Designing a minibinder against an Ignavibacteria acyl-CoA thioesterase

The target is an acyl-CoA thioesterase from Ignavibacteria, or possibly one domain of it: MFTKLVSINFFDTDAAGVLFFGNLFRLAHSAYEEFMSNGNFIRNYFLDNEFAIPIVHTEANYLKPILPSTQLKVELTVEELKESSFALEYFFVNENHAILAKAKTVHVFVSKKEWKKTPIPADVKSYLMKHVS

The starting minibinder is: GRFLLLTVPIEKYRDGRFIGSQVISMDLNSEMIKKMIREVLNIDVDKLSKEELREKFFAYFKKQLAKSPYDVKFSVKIEDDPEARKQ

This is the structural model for those sequences.
């Protein structure tokens, strides 16, 4: 399980300063980028000329309001791991360990040359397997 | 109270090509969430019919999704929350 502390900037938030609808995905994406950076892969897949990892599906489930003063932690796991794709699950947890929201992202490895699915590289797959829930 | 689930499926396109999907859902059972929606969105979950709720949430998401750099197709569903029937 990968964990990230997040700060919420309510001056940019949707409707009346409550974290609402759009900001959850921004927080999830920030956690995803840090999670992948912790893999210390030889290739930087965010800037790679041969491969890309597009996000093809996202979900957000809002269970409780996330208020401006809330200290928040993102707990990230690999929900599913396939040959060319993986799904990440995110739990947004307050200081009392209550889950305020959940998110999911589905990622696909593709070659940039042909824009076709490719197998997940072995180093990435090995890293992802360590975080399967 | 009422036990309703808001679901908003969204499809994203660029130049006619499908590039991805997104689903947003919200459990409308919590008094705190209903209070927030009333105060922030001026939508009274407890006083409106499902059709009125659908119309008001559709207007809200239409406005928010107009800011998207993608062409989007979306709908709004207001349904009885099946999880609330489990106690």
């Amino acid at each position: 399980m990968f964990t990230k502390l997040v700060s919420i900037n309510f001056f940019d938030t949707d409707a009346a300063g409550v974290l609402f609808f759009g900001n959850l995905f921004r927080l999830a994406h920030s956690a995803y980028e840090e999670f992948m950076s912790n893999g210390n892969f030889i290739r930087n897949y965010f800037l790679d000329n041969e491969f890309a990892i597009p996000i093809v599906h996202t979900e957000a489930n809002y269970l409780k309001p996330i208020l401006p003063s809330t200290q928040l932690k993102v707990e990230l796991t690999v929900e599913e791991l396939k040959e060319s794709s993986f799904a990440l699950e995110y739990f947004f947890v307050n200081e009392n360990h209550a889950i305020l929201a959940k998110a999911k992202t589905v990622h696909v490895f593709v070659s940039k040359k042909e824009w076709k699915k490719t197998p997940i590289p072995a180093d990435v797959k090995s890293y992802l397997m360590k975080h399967v829930s | 109270g009422r036990f309703l689930l808001l679901t908003v499926p969204i499809e994203k396109y660029r130049d006619g090509r499908f590039i991805g999907s997104q689903v947003i859902s919200m459990d409308l059972n919590s008094e705190m969430i209903k209070k927030m929606i009333r105060e922030v969105l001026n939508i009274d979950v407890d006083k409106l019919s499902k059709e009125e709720l659908r119309e008001k949430f559709f207007a809200y998401f239409k406005k928010q999704l107009a800011k998207s750099p993608y062409d989007v197709k979306f709908s709004v569903k207001i349904e009885d929350d099946p999880e609330a029937r489990k106690q």

Every structure and effect on binding here is a computed estimate, and none has been measured.

Are Ser21Thr and Met36Phe likely to hurt the interaction? Ser21, on the binder's second strand, pairs its backbone with the target's Val56 and Thr58 and hydrogen-bonds to His57. Met36, on the first helix, rests against the target's Val18 and Phe20.

No, predicted binding stays about the same. Threonine retains serine's hydroxyl and makes the same bonds, while Phe36 trades the target's Val18 for Ala16, an apparently even exchange. The starting design remains the running best.

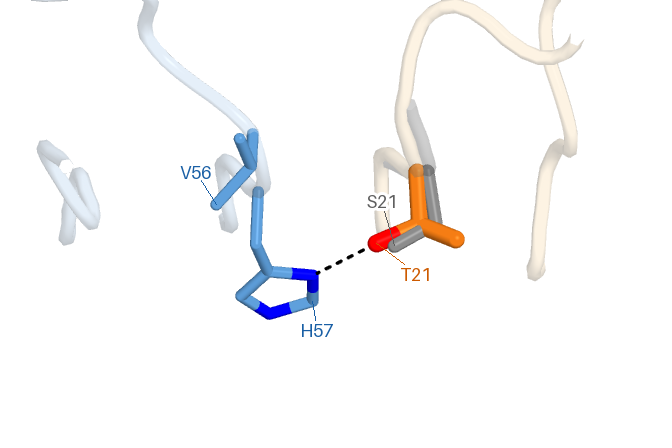
Ser21Thr beside the target's Val56 and His57, with the old side chain gray, the new one orange and target residues blue. Here and below, any dashes link polar atoms that lie close in one sampled model; the discussion ignores those that don't recur across predictions.

Met36Ile changes that helix position again, and Val40Phe enlarges a binder residue that touches the target's Ala16. Is the pair enhancing, neutral or detrimental?

Neutral, by prediction, so neither is kept. Phe40 reaches the target's Thr13 as well as Ala16, but Ile36 only grazes Phe20 and Pro65, and the binder's Ile24 loses the target's Phe25. Gains and losses may simply cancel.

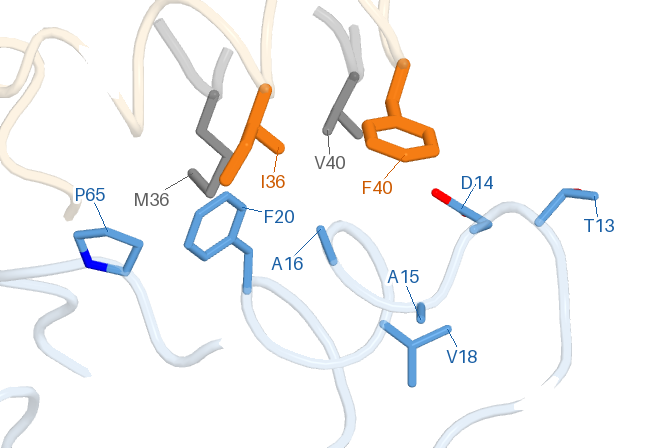
Met36Ile and Val40Phe near the target's Thr13, Ala16, Val18, Phe20 and Pro65.

Say we introduce Ser25Arg, Lys34Glu and Lys35Tyr. The binder's Ser25 pairs with the backbone of the target's Ala60 and Tyr62 and hydrogen-bonds to Asn61, while neither helix lysine has a lasting contact. Gain, loss or no real change?

A large predicted gain, and this variant becomes the running best. Arg25 keeps the pairing, lies against the target's Asn61 and forms a salt bridge with Glu59. Tyr35 meets the target's Pro65, and Glu34 makes no steady contact. Nearby, binder Asn29 now hydrogen-bonds to the target's Leu63 backbone, Glu31 reaches Pro65 and Met32 reaches Tyr62, though Ile33 lets go of Lys64 and Pro65. Complementary charge and a ring against proline are both plausible benefits, but the credit belongs to the set.

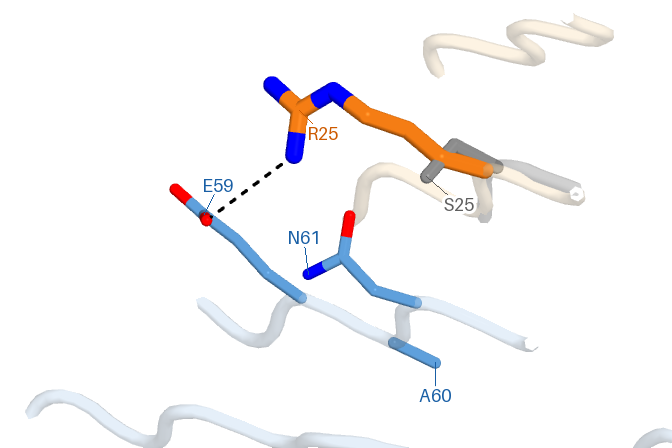
Ser25Arg beside the target's Glu59, Ala60 and Asn61.

Would Asn29Ala with Val72Leu weaken the interaction? Asn29, in a binder loop, makes that new bond to the target's Leu63, and Val72 sits on the third strand, off the interface.

Yes, predicted binding falls sharply. Neither new residue engages the target, the binder shifts, and its Glu31, Met32 and Met36 each lose a contact. Alanine has no side-chain amide to bond with, which may loosen the loop, although Leu72 could also disturb the fold.

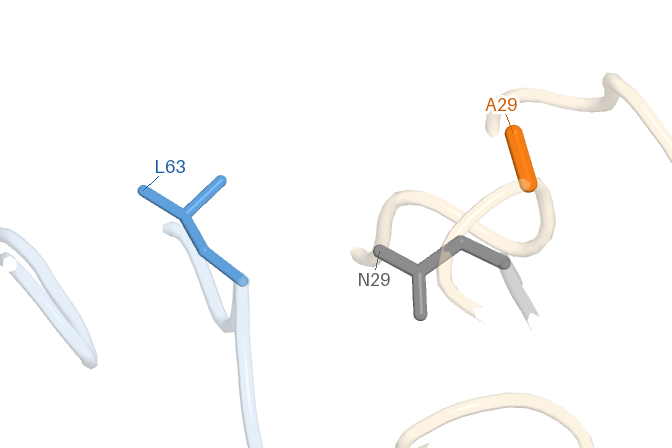
Asn29Ala beside the target's Leu63.

How should we classify Val23His, Met32Asp and Tyr35Met together? The binder's Val23 pairs with the backbone of the target's Thr58 and Ala60, Met32 lies along Tyr62 through Pro65, and Tyr35 touches Pro65.

Strongly detrimental in the model. His23 keeps the pairing and adds the target's His57, but Asp32 retains only Pro65 and Met35 loses its hold. The binder's Asn29 and Glu31 also disengage. A short, charged aspartate is probably a poor replacement for methionine's long nonpolar chain.

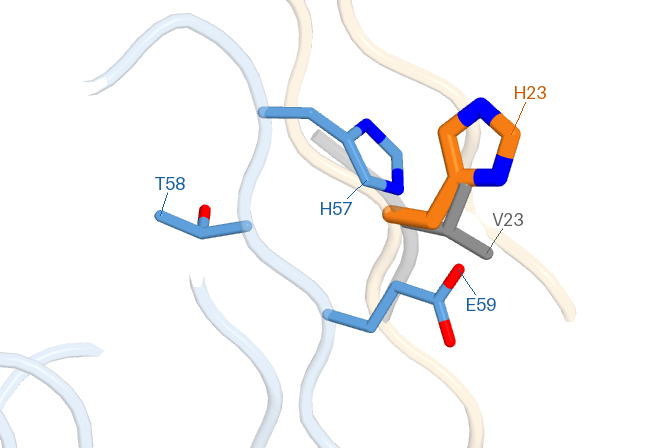
Val23His beside the target's His57, Thr58 and Glu59.

Suppose Ser21Thr returns, now with Gln22Ser. Binder Ser21 bonds to the target's Val56, His57 and Thr58, while Gln22 touches Phe25 and hydrogen-bonds to Thr58. Gain, loss or no real change?

A predicted gain, and both substitutions join the running best. Thr21 makes the same bonds, and Ser22 keeps the Thr58 bond while giving up Phe25. Binder Val40 picks up the target's Val18, and Met36 loses a contact with Pro65. These contacts do not clearly explain the improvement, though threonine's preference for strands may help.

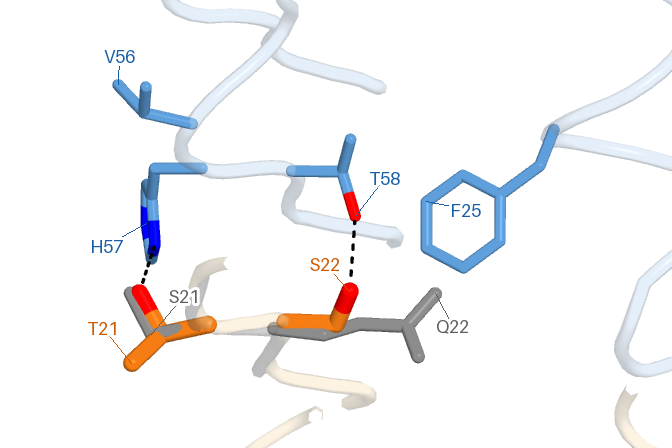
Ser21Thr and Gln22Ser with the target's Phe25, Val56, His57 and Thr58.

Are Arg25Val and Leu65Asn likely to do harm? Binder Arg25 supplies the salt bridge to the target's Glu59, and Leu65, on the second helix, has no regular partner on the target.

Yes, the expected loss is large. Val25 preserves the backbone pairing and touches the target's Asn61, but the salt bridge is gone and the binder moves. The missing charge is a likely cause, and a polar Asn65 may also unsettle the binder's helix.

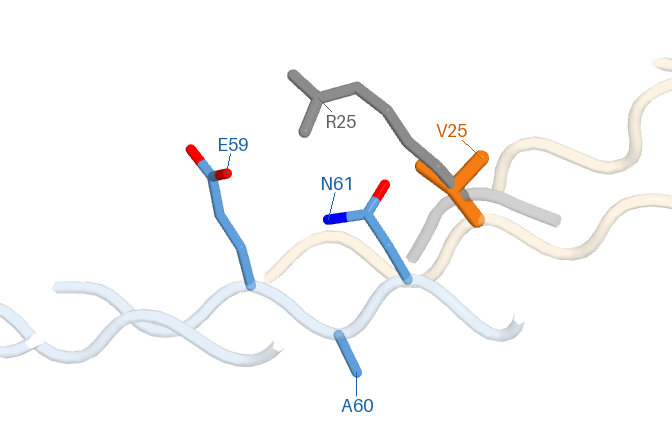
Arg25Val beside the target's Glu59, Ala60 and Asn61.

Are Lys12Ile, Glu31Val and Val40Leu enhancing, neutral or detrimental? Lys12, on the binder's first strand, brushes the target's Thr58, Glu31 leans on Pro65, and Val40 touches Ala16 and Val18.

The prediction is strongly detrimental. Ile12 and Val31 find no partner, and Leu40 keeps only the target's Ala16. The binder settles differently, losing its Asn29 bond. Valine is shorter than glutamate and less suited to helices, which may contribute.

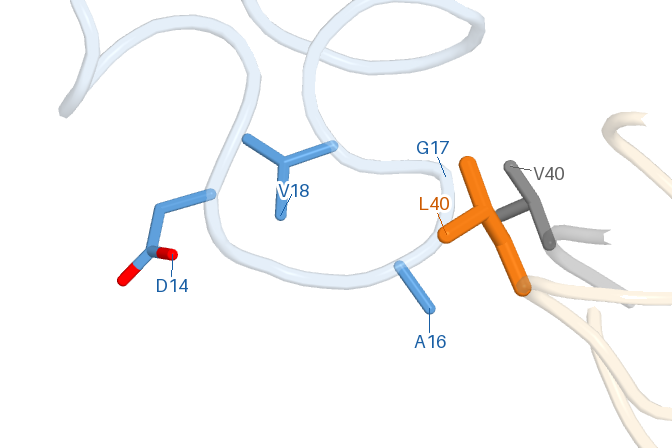
Val40Leu near the target's Asp14, Ala16, Gly17 and Val18.

Say we make Val23Ala and Glu31Met, changing a binder residue paired with the target's Thr58 and Ala60 and another that touches Pro65. Gain, loss or no real change?

A large computed loss. Ala23 still pairs, but Met31 misses the target's Pro65, and binder Asp27 and Asn29 both lose Leu63. Length alone seems insufficient at position 31, and alanine's weaker strand preference may add to the cost.

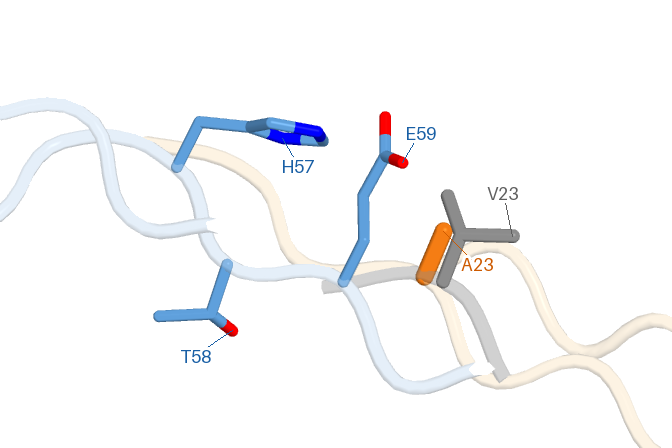
Val23Ala beside the target's His57, Thr58 and Glu59.

Would Asn29His and Phe61His hurt? The binder's Asn29 bonds to the target's Leu63 backbone, and Phe61, on the second helix, rests against the target's Phe21.

Yes, badly, according to the prediction. Neither histidine holds a contact, and the binder changes position. Histidine can hydrogen-bond, but perhaps not with asparagine's geometry, and its polar ring is probably a poorer partner for the target's phenylalanine.

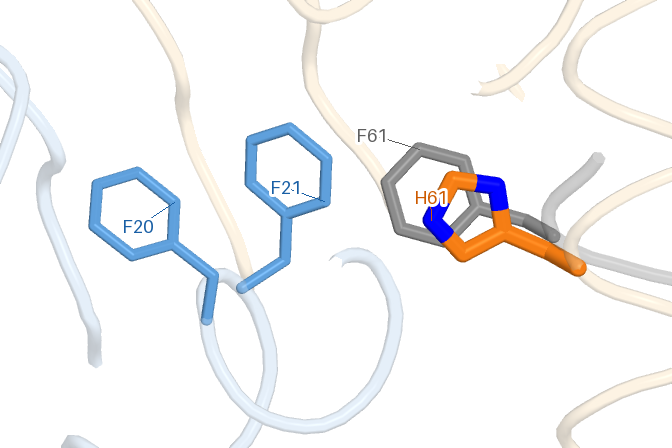
Phe61His near the target's Phe20 and Phe21.

Where do Asn29Val and Glu31Ala fall: enhancing, neutral or detrimental? The original binder residues hold the target's Leu63 backbone and Pro65, respectively.

Strongly detrimental, as modelled. Both contacts vanish, the binder slides, and its Tyr35 leaves the target's Pro65. Binder Ile33 moves against Leu63 through Pro65, much as in the starting design. The loop and the start of the helix appear to seat together.

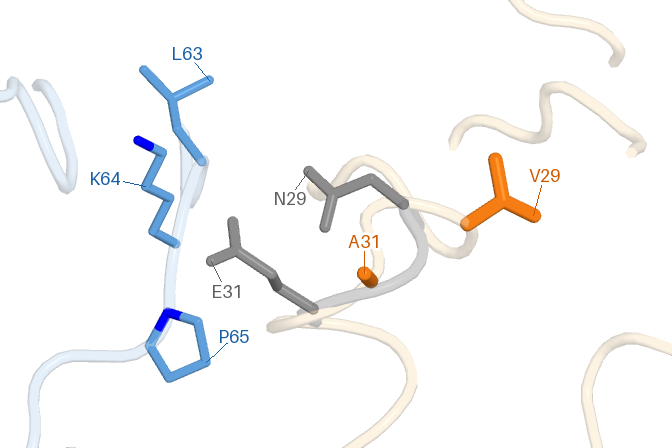
Glu31Ala and Asn29Val near the target's Leu63, Lys64 and Pro65.

Suppose we combine Thr21Ser with Tyr35Glu. Binder Thr21 bonds to the target's Val56, His57 and Thr58, and Tyr35 lies against Pro65. Gain, loss or no real change?

A predicted loss. Ser21 keeps its bonds and adds a backbone bond to the target's His57, but Glu35 makes no contact. The binder shifts, and its Asn29 and Glu31 detach. Losing the ring beside proline may matter, though this variant also undoes part of an earlier gain at position 21.

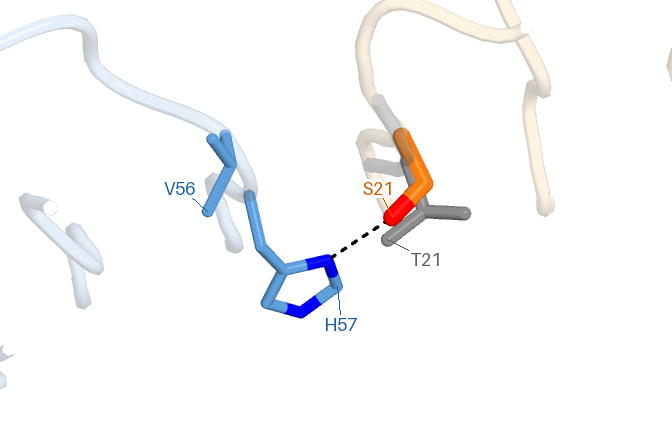
Thr21Ser beside the target's Val56 and His57.

Are Arg25Ser and Tyr35Phe likely to weaken binding? The binder's Arg25 engages the target's Glu59 and Asn61, and Tyr35 meets Pro65.

Yes, predicted binding is weaker. Ser25 recovers its hydrogen bond to the target's Asn61 but cannot form the salt bridge. Phe35 loses Pro65 despite having a ring, which hints that tyrosine's hydroxyl helps with reach or placement. Either change could be responsible.

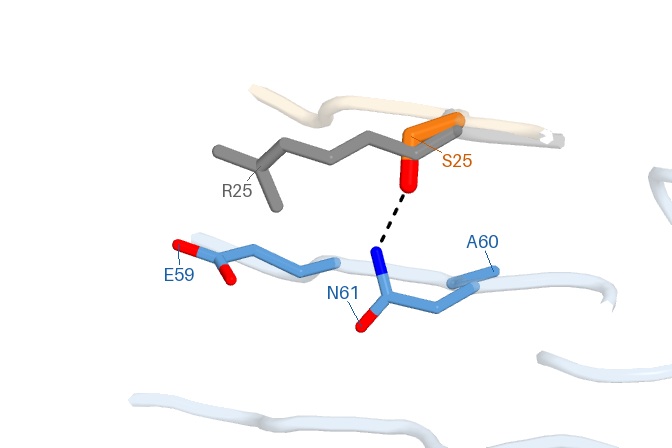
Arg25Ser beside the target's Glu59, Ala60 and Asn61.

How would you classify Met32Ser with Met36Phe? Binder Met32 spans the target's Tyr62 through Pro65, and Met36 now touches Val18.

Very detrimental in the prediction. Ser32 keeps only the target's Pro65, Phe36 moves to Gly17, and the repositioned binder loses its Asp27, Asn29 and Glu31 side-chain contacts. Met36Phe was tolerated in an earlier background, so suspicion falls on serine, which, like aspartate, is short and polar.

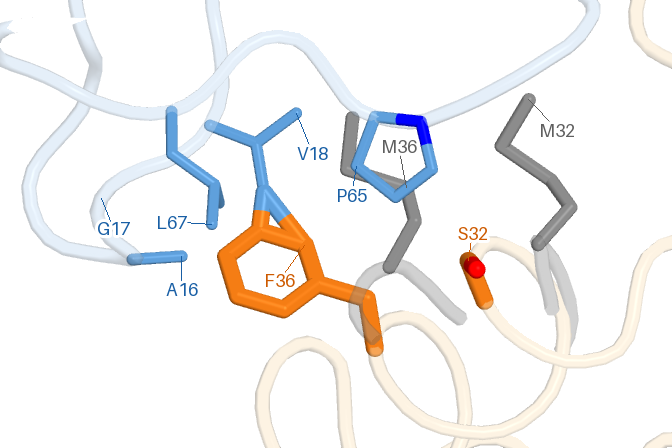
Met32Ser and Met36Phe near the target's Ala16, Gly17, Val18 and Pro65, with the old binder laid onto the new pose.

Say we introduce Thr21His, Asp27Trp and Asn29Leu. Binder Thr21 pairs with the target's Val56 and Thr58, Asp27 pairs with Tyr62 and touches Leu63, and Asn29 bonds to Leu63. Gain, loss or no real change?

A steep predicted loss. His21 loses its bonds and merely skims the target's Val56. Trp27 still pairs with Tyr62 but turns to Asn61, and Leu29 makes no contact. The binder shifts, probably because both ends of the paired strand are disturbed.

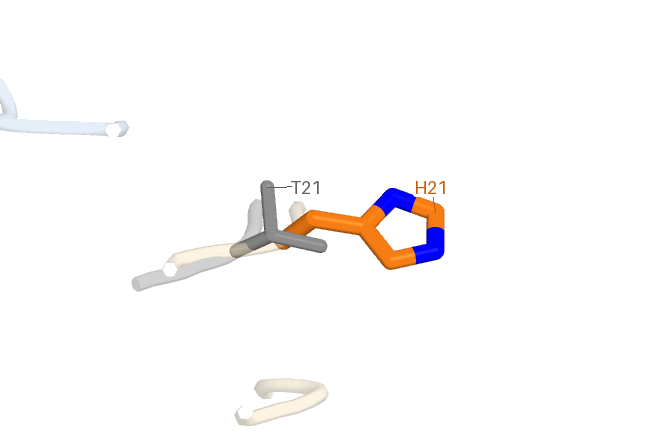
Thr21His with the old binder laid onto the new pose, where no target residue is close enough to be drawn.

Would Ile10Val, Ser22Tyr and Asp27Pro hurt the interaction? Binder Ile10 has no steady contact, Ser22 hydrogen-bonds to the target's Thr58, and Asp27 pairs with Tyr62.

Yes, the model predicts much weaker binding. Val10 stays off the interface, and Tyr22 presses against the target's Phe25 and Thr58 without the hydrogen bond. Pro27 loses the pairing as the binder moves. Proline has no backbone NH to donate, making it a likely contributor.

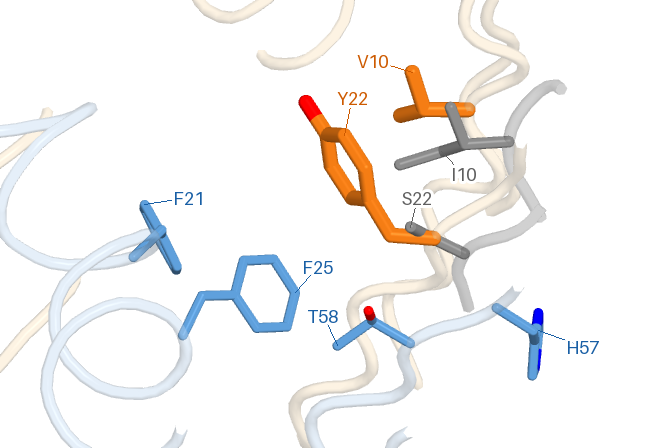
Ser22Tyr and Ile10Val near the target's Phe21, Phe25, His57 and Thr58.

The best design overall carries Ser21Thr, Gln22Ser, Ser25Arg, Lys34Glu and Lys35Tyr, and is predicted to bind far better than the start, with a confidently modelled interface: GRFLLLTVPIEKYRDGRFIGTSVIRMDLNSEMIEYMIREVLNIDVDKLSKEELREKFFAYFKKQLAKSPYDVKFSVKIEDDPEARKQ

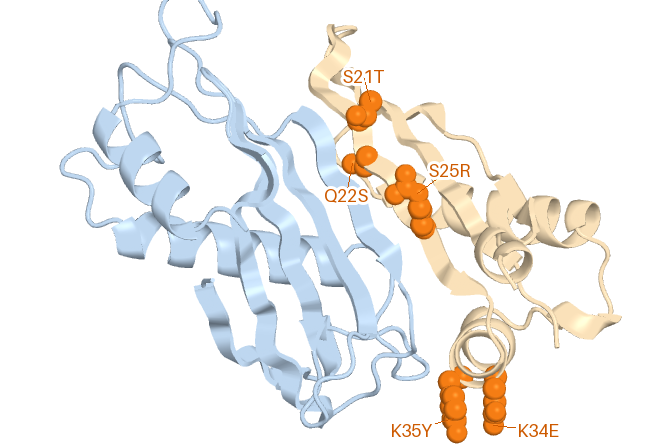
The final complex, with the target pale blue, the binder pale orange and side chains that differ from the start as orange spheres.

For this target, the predictions favor a binder strand, residues 21 to 27, paired along the target's Val56 to Tyr62. They favor small hydroxyl side chains at binder positions 21 and 22, valine at 23, and arginine at 25 to meet the target's Glu59. Binder Ile24, never varied, covers the target's Phe21, Phe25 and Tyr62, while Tyr60 and Phe61 offer rings to Phe20 and Phe21.

Beyond the strand, the preferred binder has Asn29 bonded to the target's Leu63 backbone, with Glu31, a long nonpolar Met32 and Tyr35 gathered around Pro65. Binder positions 36 and 40 supply nonpolar cover for the target's Ala16 and Val18, where extra bulk brings no predicted benefit.

Because substitutions came in groups, these preferences are inferences. The predictions argue against proline or bulky residues at the ends of the paired strand, losing the charge at 25, short polar residues at 32, histidine at 61, and replacing Asn29, Glu31 or Tyr35.